# Substitutions in a nanobody against pyocin activator protein PrtN

Target, pyocin activator protein PrtN from Xanthomonadaceae: MAAWVQRIPAMADQMPASPLLAAEHALVQRYGELMDSAALTEFFKFPHERALGRAASKDDFPVPVFRLAGRNGWFARTRDVAAWLTQLAPPSP

Starting nanobody, numbered sequentially: QVQLQESGGGLVAAGGSLRLSCAASGNISRLKAMGWYRQAPGKERELVASIWSTGSTDYADSVKGRFTISRDNAKNTVYLAMASLKPEDTAVYYCAASRSYYTEGPYPTEKDYDYWGQGTQVTVSS

This is the structural model for those sequences.
């Protein structure tokens, strides 16, 4: 076994942030890699998309948000929402 | 009015490691993002790594798996751990910071950062 050949450079790089990776995977399965205004409204429990738009426009949103050219509404990367989520709640039993 | 001070640069042999630090001072409440950019001679400045205050990170493809960005919110300091360094990593490394979660697209770009440090030289010898 040639352990020297496999200085496992990927082991340190592959050490997962397990709660983050699990949350990201689950949210990507439900929403895809980007969450649009409808998905963000649902996830953050805004009463309607207009309320979400007001929060995003005030730069008072808890995750990074952006616009896409030629598209209406607000978007967020699902991975950024997952990161926010793992900082809020303790792990469920 | 934010001041960014980089440190930790220097000369290192190929395959070696180095850790950069960037301390933010001044009116630093509500910084939302910090990151590292680099510029090699005759080249344009390029993203190396960025980190949001939520902990979410982004890396250039050329450094994925070798570099790790991290942040100490209590000290308003961001770090770049660089491993498996190559001669092509030779550049001046700049720290940058932003007060906004808003970006023009799904990935932060140079235009999204309002504050810049003066840079620290990293030289990787072959």
């Amino acid at each position: 076994m040639a352990a020297w050949v496999q200085r496992i450079p990927a082991m340190a790089d592959q050490m997962p942030a397990s709660p983050l990776l699990a949350a990201e995977h689950a949210l990507v399965q439900r929403y895809g890699e980007l969450m649009d205004s409808a998905a963000l409204t649902e996830f953050f429990k805004f009463p309607h998309e207009r309320a979400l738009g007001r929060a995003a426009s005030k730069d008072d949103f808890p995750v990074p948000v952006f616009r896409l050219a030629g598209r209406n509404g607000w978007f967020a990367r699902t991975r950024d929402v997952a990161a926010w989520l793992t900082q809020l709640a303790p792990p469920s039993p | 009015q934010v001041q960014l001070q980089e440190s930790g640069g220097g000369l290192v042999a190929a395959g070696g490691s180095l850790r950069l630090s960037c301390a933010a001072s001044g009116n630093i409440s509500r910084l939302k993002a910090m990151g590292w950019y680099r510029q090699a001679p005759g080249k344009e400045r390029e993203l190396v790594a960025s980190i949001w205050s939520t902990g979410s990170t982004d890396y250039a493809d050329s450094v994925k798996g070798r570099f790790t960005i991290s942040r100490d919110n209590a000290k308003n300091t961001v770090y770049l751990a660089m491993a498996s360094l190559k001669p092509e990593d030779t550049a001046v490394y700049y720290c940058a910071a932003s007060r906004s979660y808003y970006t023009e697209g799904p990935y932060p770009t140079e235009k999204d950062y309002d504050y810049w440090g003066q840079g620290t030289q990293v030289t990787v010898s072959s």

All structures and outcomes here were predicted by computer, not measured in an experiment.

## CDR3 positions 101, 102 and 106

As a result of Met34Leu and Tyr102Ile, predicted affinity increased. Binder residue 34, in CDR1, made no steady contact either way. Tyr102 had rested against target Trp74; Ile102 kept that contact and added target Asp59, while binder Thr54 gained target Ala83. The smaller hydrophobic side chain may have fitted better, but neither substitution was tested alone. This mutant became the working design.

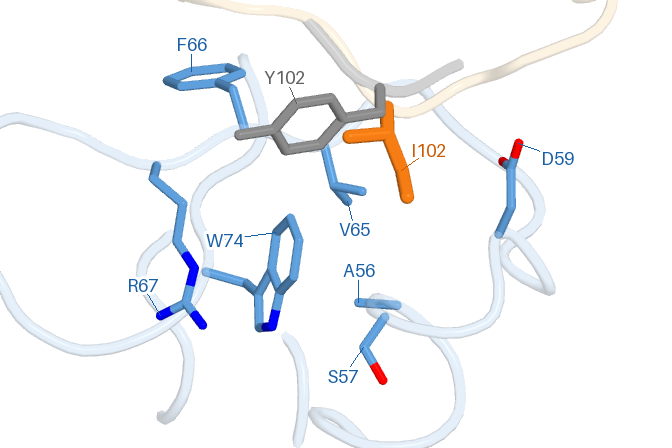
Tyr102Ile near Asp59 and Trp74, with the old side chain gray, the new one orange and target residues blue. In every panel, a dashed line is a polar contact in that particular model; the discussion ignores those that don't recur across predictions.

The Pro106Thr change hurt predicted binding. Proline had lain against target Phe66 and Arg77, with its backbone hydrogen-bonded to the arginine. Threonine kept only Phe66, suggesting that the rigid ring helped position the loop.

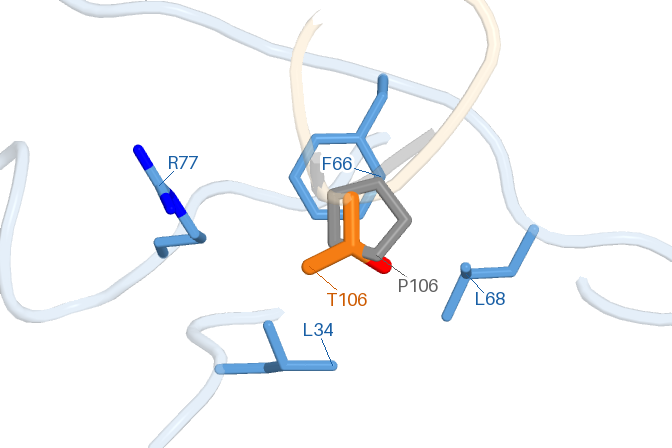
Pro106Thr near target Phe66 and Arg77.

For Ile102Val with Pro106Ser, the computed outcome was a large loss of target engagement. Both new residues kept their predecessors' contacts, and only binder Thr54's contact with target Ala83 disappeared. Less hydrophobic surface and a looser loop are plausible causes, but the contacts hardly explained so large a drop.

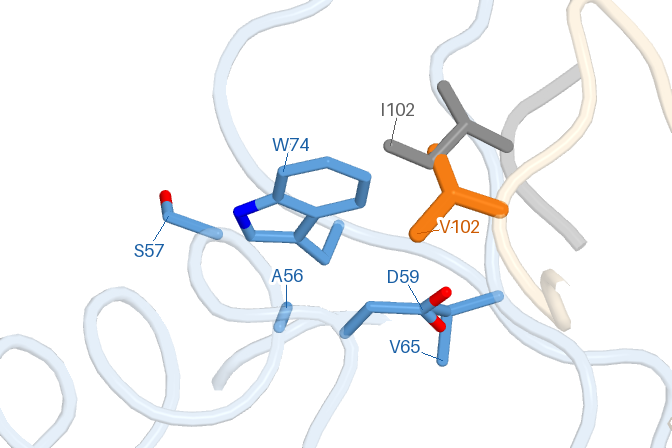
Ile102Val near target Asp59 and Trp74.

After Ile102Thr and Pro106Phe, the nanobody was expected to bind far more loosely. It could not be placed reliably on the target, so there were no contacts to interpret and neither substitution could be singled out.

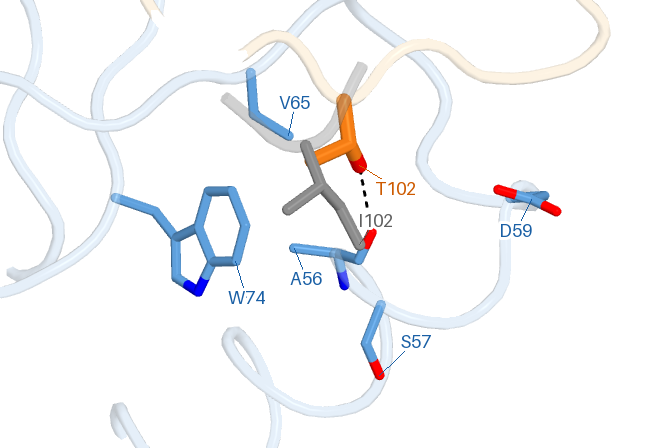
Ile102Thr near target Asp59 and Trp74.

With Pro106Trp, modelled affinity decreased. Tryptophan still met target Phe66 and Arg77 and reached the target's Leu34, while binder Ser56 settled against target Asp80. As with threonine, though, the backbone hydrogen bond to Arg77 was lost. Extra surface apparently could not replace proline's geometry.

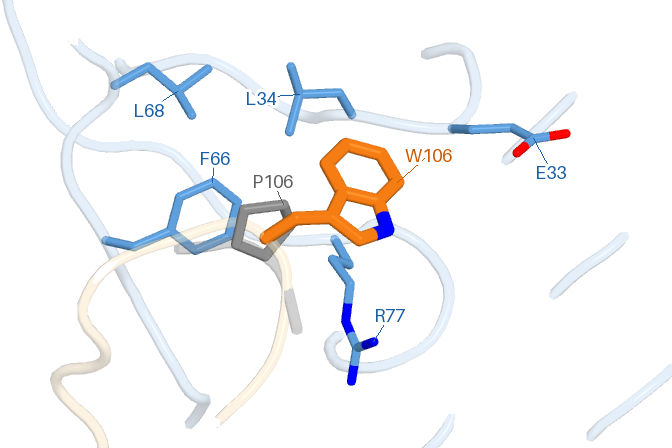
Pro106Trp near target Leu34, Phe66 and Arg77.

The Tyr101Asn change greatly helped predicted binding. Asparagine gave up target Pro62 but kept the packing against target Val63 and Pro64 and the hydrogen bonds from its own backbone to target Asp59 and Val65. It also added a hydrogen bond to the backbone of target Phe61. A short amide can satisfy exposed backbone groups, which probably suited this target loop better than an aromatic ring. Asn101 joined the working design.

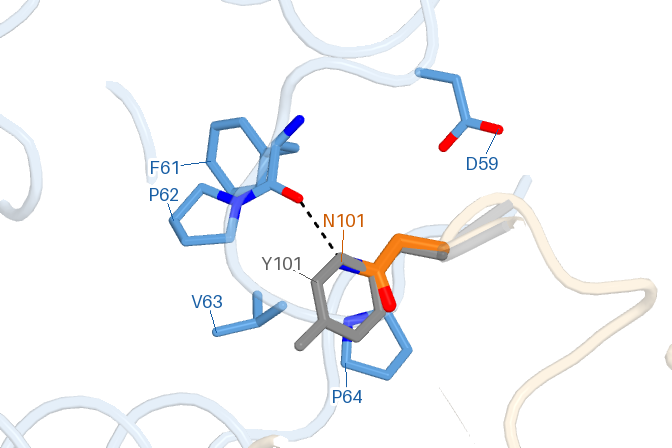
Tyr101Asn near target Asp59, Phe61, Pro62, Val63 and Pro64.

## CDR2 position 54 and the CDR3 loop

The predicted outcome of Thr54Val with Ser100Asn was a loss of engagement. Valine preserved threonine's contacts with target Ala83, Trp84 and Gln87. Asn100, however, lost serine's hydrogen bond to target Asp59, and binder Ile102 shifted from that aspartate to target Ser57. This made position 100 the likelier cause, though it was not isolated.

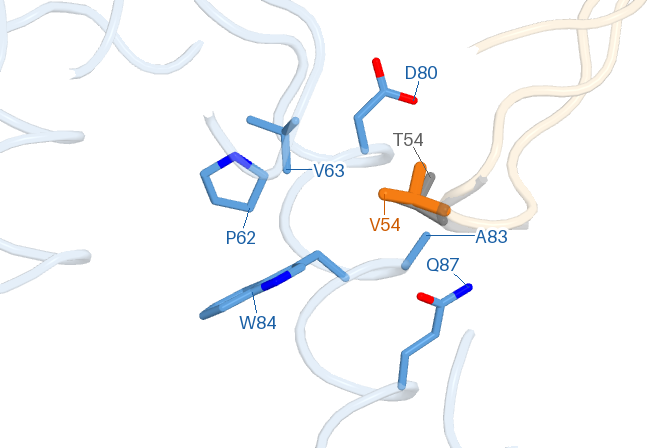
Thr54Val near target Ala83, Trp84 and Gln87.

After Asn101Tyr and Pro106Gly, binding was predicted to be much looser. Restoring tyrosine removed the bond to target Phe61, and flexible glycine only grazed target Phe66 and Arg77. Binder Ser53 and Thr54 also lost their backbone bonds to target Gln87. Undoing the earlier gain could explain much of the drop, leaving glycine's share uncertain.

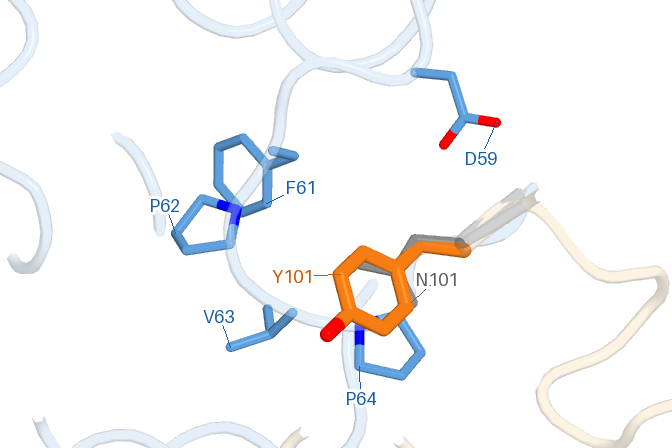
Asn101Tyr near target Phe61, Pro62 and Val63.

As a result of Arg30Gln and Ile102Phe, computed affinity fell sharply. Binder residue 30 lost only a marginal contact with target Asp59. Phe102 stayed on target Trp74 but left Asp59, lying against target Ala56, Ser57 and Val65, and binder Asn101 lost its backbone bond to Asp59. The bulky ring may have pushed the loop off that aspartate, although Arg30Gln could have contributed.

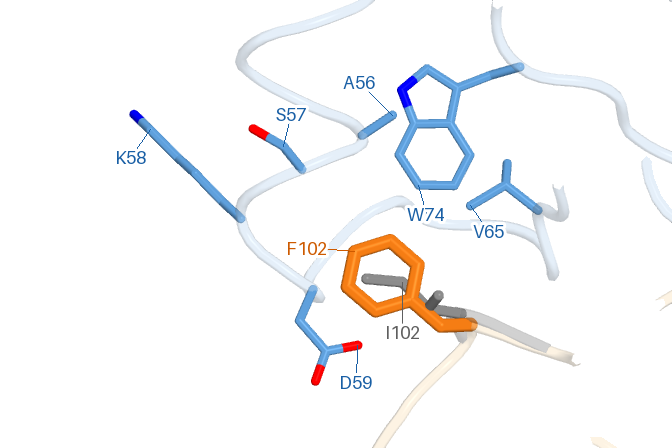
Ile102Phe near target Ala56, Ser57, Asp59, Val65 and Trp74.

## CDR2 and the target helix

The paired Thr54Ile and Ser56Thr change was neutral for predicted binding. Ile54 exchanged target Ala83 for Val63 and Asp80, keeping Trp84 and Gln87. Thr56 retained the hydrogen bond to target Asp80 and added packing there and against target Arg79. The extra contacts brought no evident benefit, and the pair was not kept.

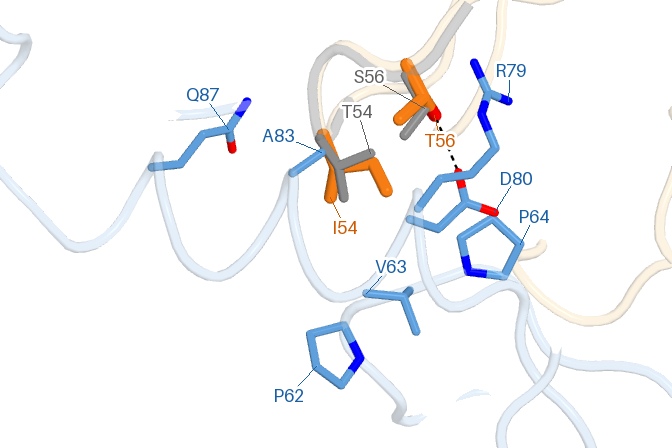
Thr54Ile and Ser56Thr near target Val63, Arg79, Asp80 and Ala83.

The modelled outcome of Asp58Glu was a loss of engagement. Both acids formed salt bridges with target Arg77 and Arg79, so the contacts did not explain it. Glutamate's extra methylene may have made the same pairing more strained or more costly to hold in place.

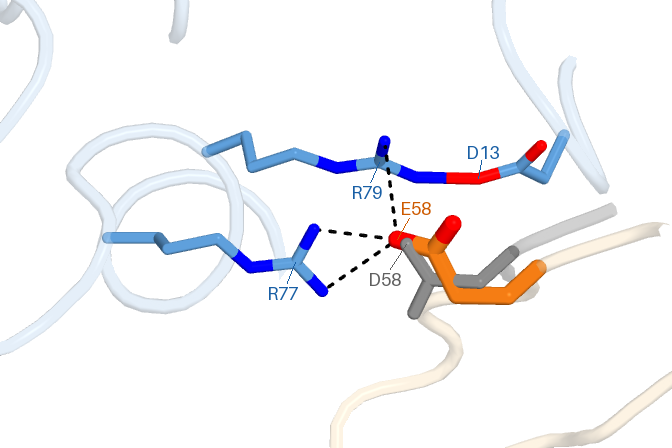
Asp58Glu near target Arg77 and Arg79.

After Gly55Ser and Arg99Gln, the nanobody was expected to bind as before. Ser55 turned a glancing contact with target Gln87 into a hydrogen bond, while binder residue 99 stayed at the fringe of target Asp59. Surface hydrogen bonds compete with water, perhaps explaining the lack of gain. Neither substitution was retained.

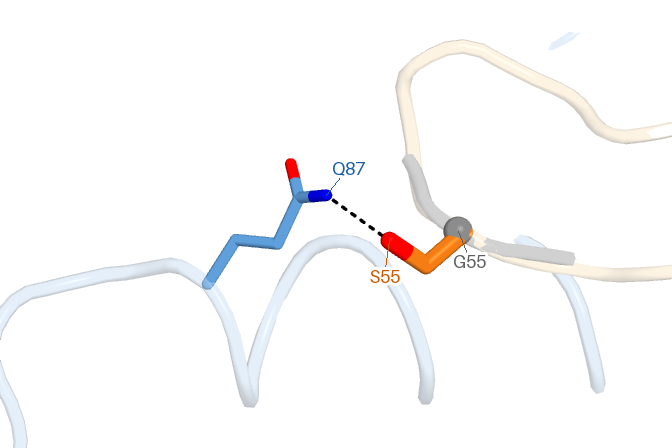
Gly55Ser near target Gln87.

With Trp52Thr, predicted affinity held. Threonine still touched target Pro64, so the large indole seemed dispensable. Nearby, binder Thr54 traded its backbone bond to target Gln87 for packing against it. The working design kept Trp52.

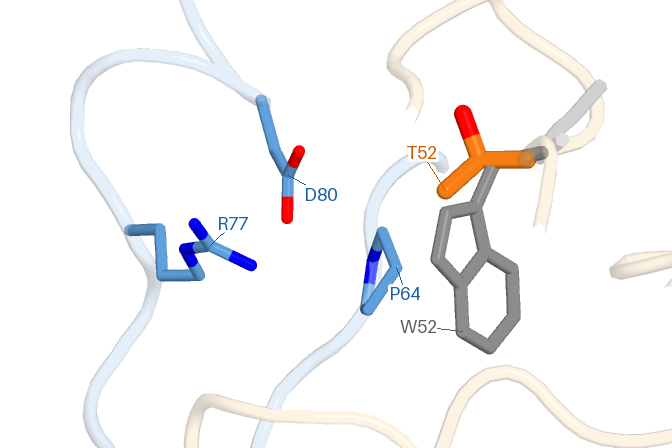
Trp52Thr near target Pro64, Arg77 and Asp80.

## Across the three loops

The combined Ser53Phe, Asn101Leu, Gly105Thr and Tyr107His change badly hurt predicted binding. Phe53 lost the backbone bond to target Gln87, and Leu101, similar in size to asparagine but nonpolar, lost the bond to target Phe61. Thr105 still only brushed target Phe66, while His107 gained a hydrogen bond to target Arg77. The nanobody also shifted, and its Thr54 left target Ala83. Losing the amide plausibly mattered, but the four effects could not be separated.

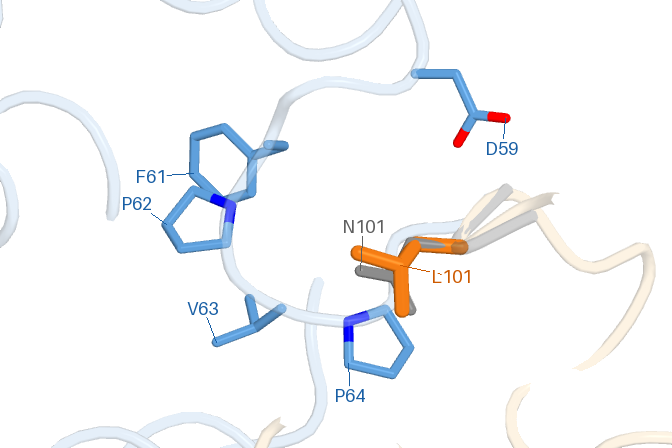
Asn101Leu near target Phe61, Val63 and Pro64.

For Arg30Lys, Ala33Leu, Thr54Ile and Thr103Ile together, the computed outcome was improved engagement. Neither Lys30 nor Leu33 contacted the target steadily. Ile54 again exchanged target Ala83 for Val63 and Asp80, and Ile103 kept threonine's backbone pairing with target Val65. Added hydrophobic bulk may have improved packing or steadied the loops, but no single substitution could be credited, especially as Thr54Ile had been neutral alongside Ser56Thr. All four entered the working design.

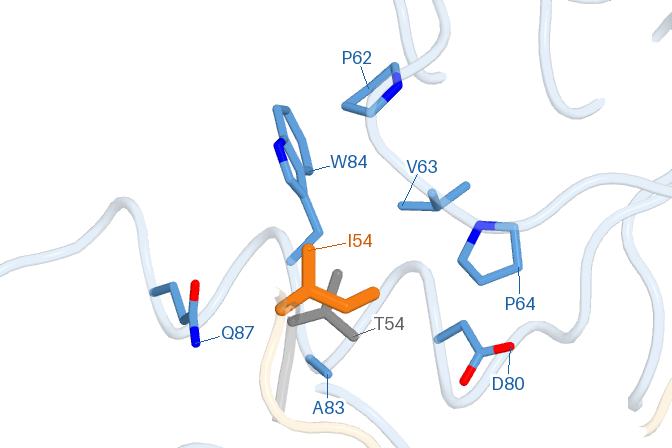
Thr54Ile near target Val63, Asp80, Trp84 and Gln87.

After Ser56Thr alone, binding was predicted to stay about the same. The hydrogen bond to target Asp80 survived, and new packing against it and target Arg79 made little difference. Either small hydroxyl residue seemed adequate, and serine stayed.

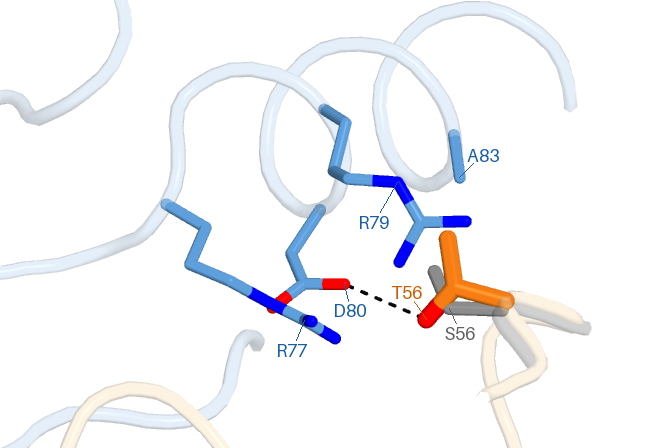
Ser56Thr near target Arg79 and Asp80, with the old binder laid onto the new pose.

Following Glu104Ser, modelled affinity held. Both residues barely reached target Phe66 and Arg67, so the glutamate's charge had probably contributed little. The mutant was not carried forward.

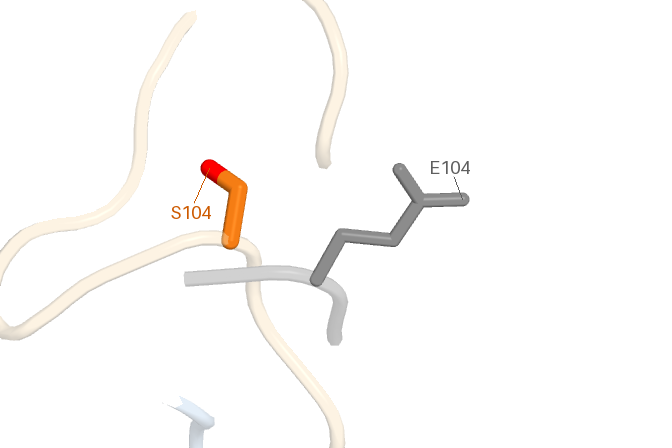
Glu104Ser, with no target residue close enough to be drawn.

The Ile28Leu and Ser56Thr change was neutral for predicted binding. Binder residue 28 had no lasting target contact in either form, and Thr56 repeated its contacts with target Arg79 and Asp80. The working design stayed as it was.

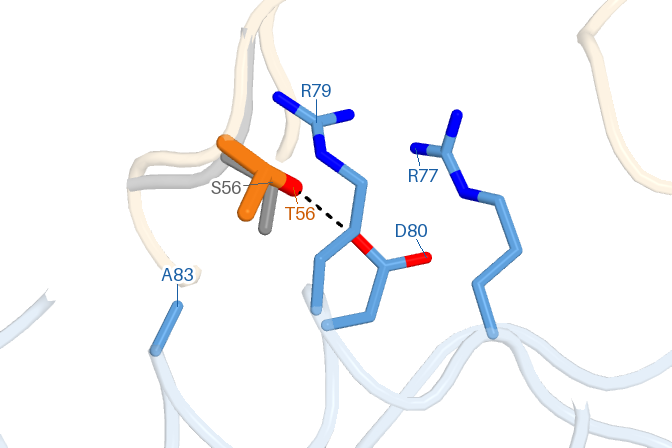
Ser56Thr near target Arg77, Arg79, Asp80 and Ala83.

## The whole interface

The best design carried Arg30Lys, Ala33Leu, Met34Leu, Thr54Ile, Tyr101Asn, Tyr102Ile and Thr103Ile. Its interface was modelled with confidence, and it was predicted to bind far better than the starting nanobody.

Final sequence: QVQLQESGGGLVAAGGSLRLSCAASGNISKLKLLGWYRQAPGKERELVASIWSIGSTDYADSVKGRFTISRDNAKNTVYLAMASLKPEDTAVYYCAASRSNIIEGPYPTEKDYDYWGQGTQVTVSS

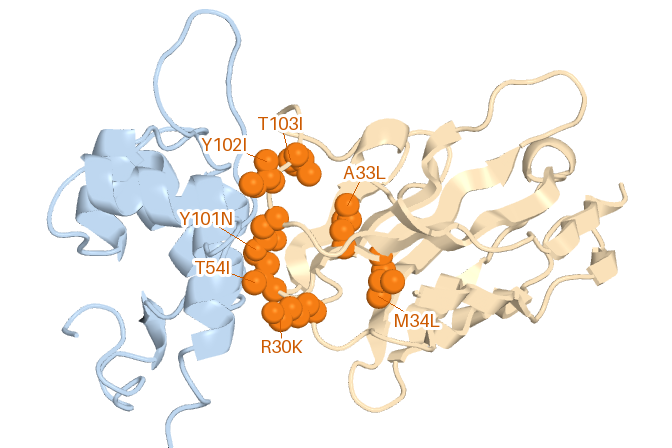
The final complex, with the target pale blue, the binder pale orange and side chains that differ from the start as orange spheres.

The predictions favored a CDR3 that followed the target loop from Asp59 to Phe66, with binder residues 101 and 103 bonded backbone to backbone with target Val65. The clearest preference was for asparagine at 101, whose amide could reach the backbone of target Phe61. Around it, the favored design had a small hydroxyl at 100 for target Asp59, a medium-sized aliphatic isoleucine at 102 against target Trp74, and proline at 106 against target Phe66 and Arg77.

In CDR2, the predictions favored the short acid Asp58 for target Arg77 and Arg79, and accepted serine or threonine at 56 for target Asp80 and threonine or isoleucine at 54 beside target Trp84. Binder positions 52 and 104 tolerated smaller residues.

They argued against lengthening Asp58 or replacing Asn101 or Pro106 and, less directly, against asparagine at 100 or valine, threonine or phenylalanine at 102, which appeared only in combined mutants. Simply adding contacts was not enough, particularly when a bulkier side chain came at the cost of a backbone hydrogen bond.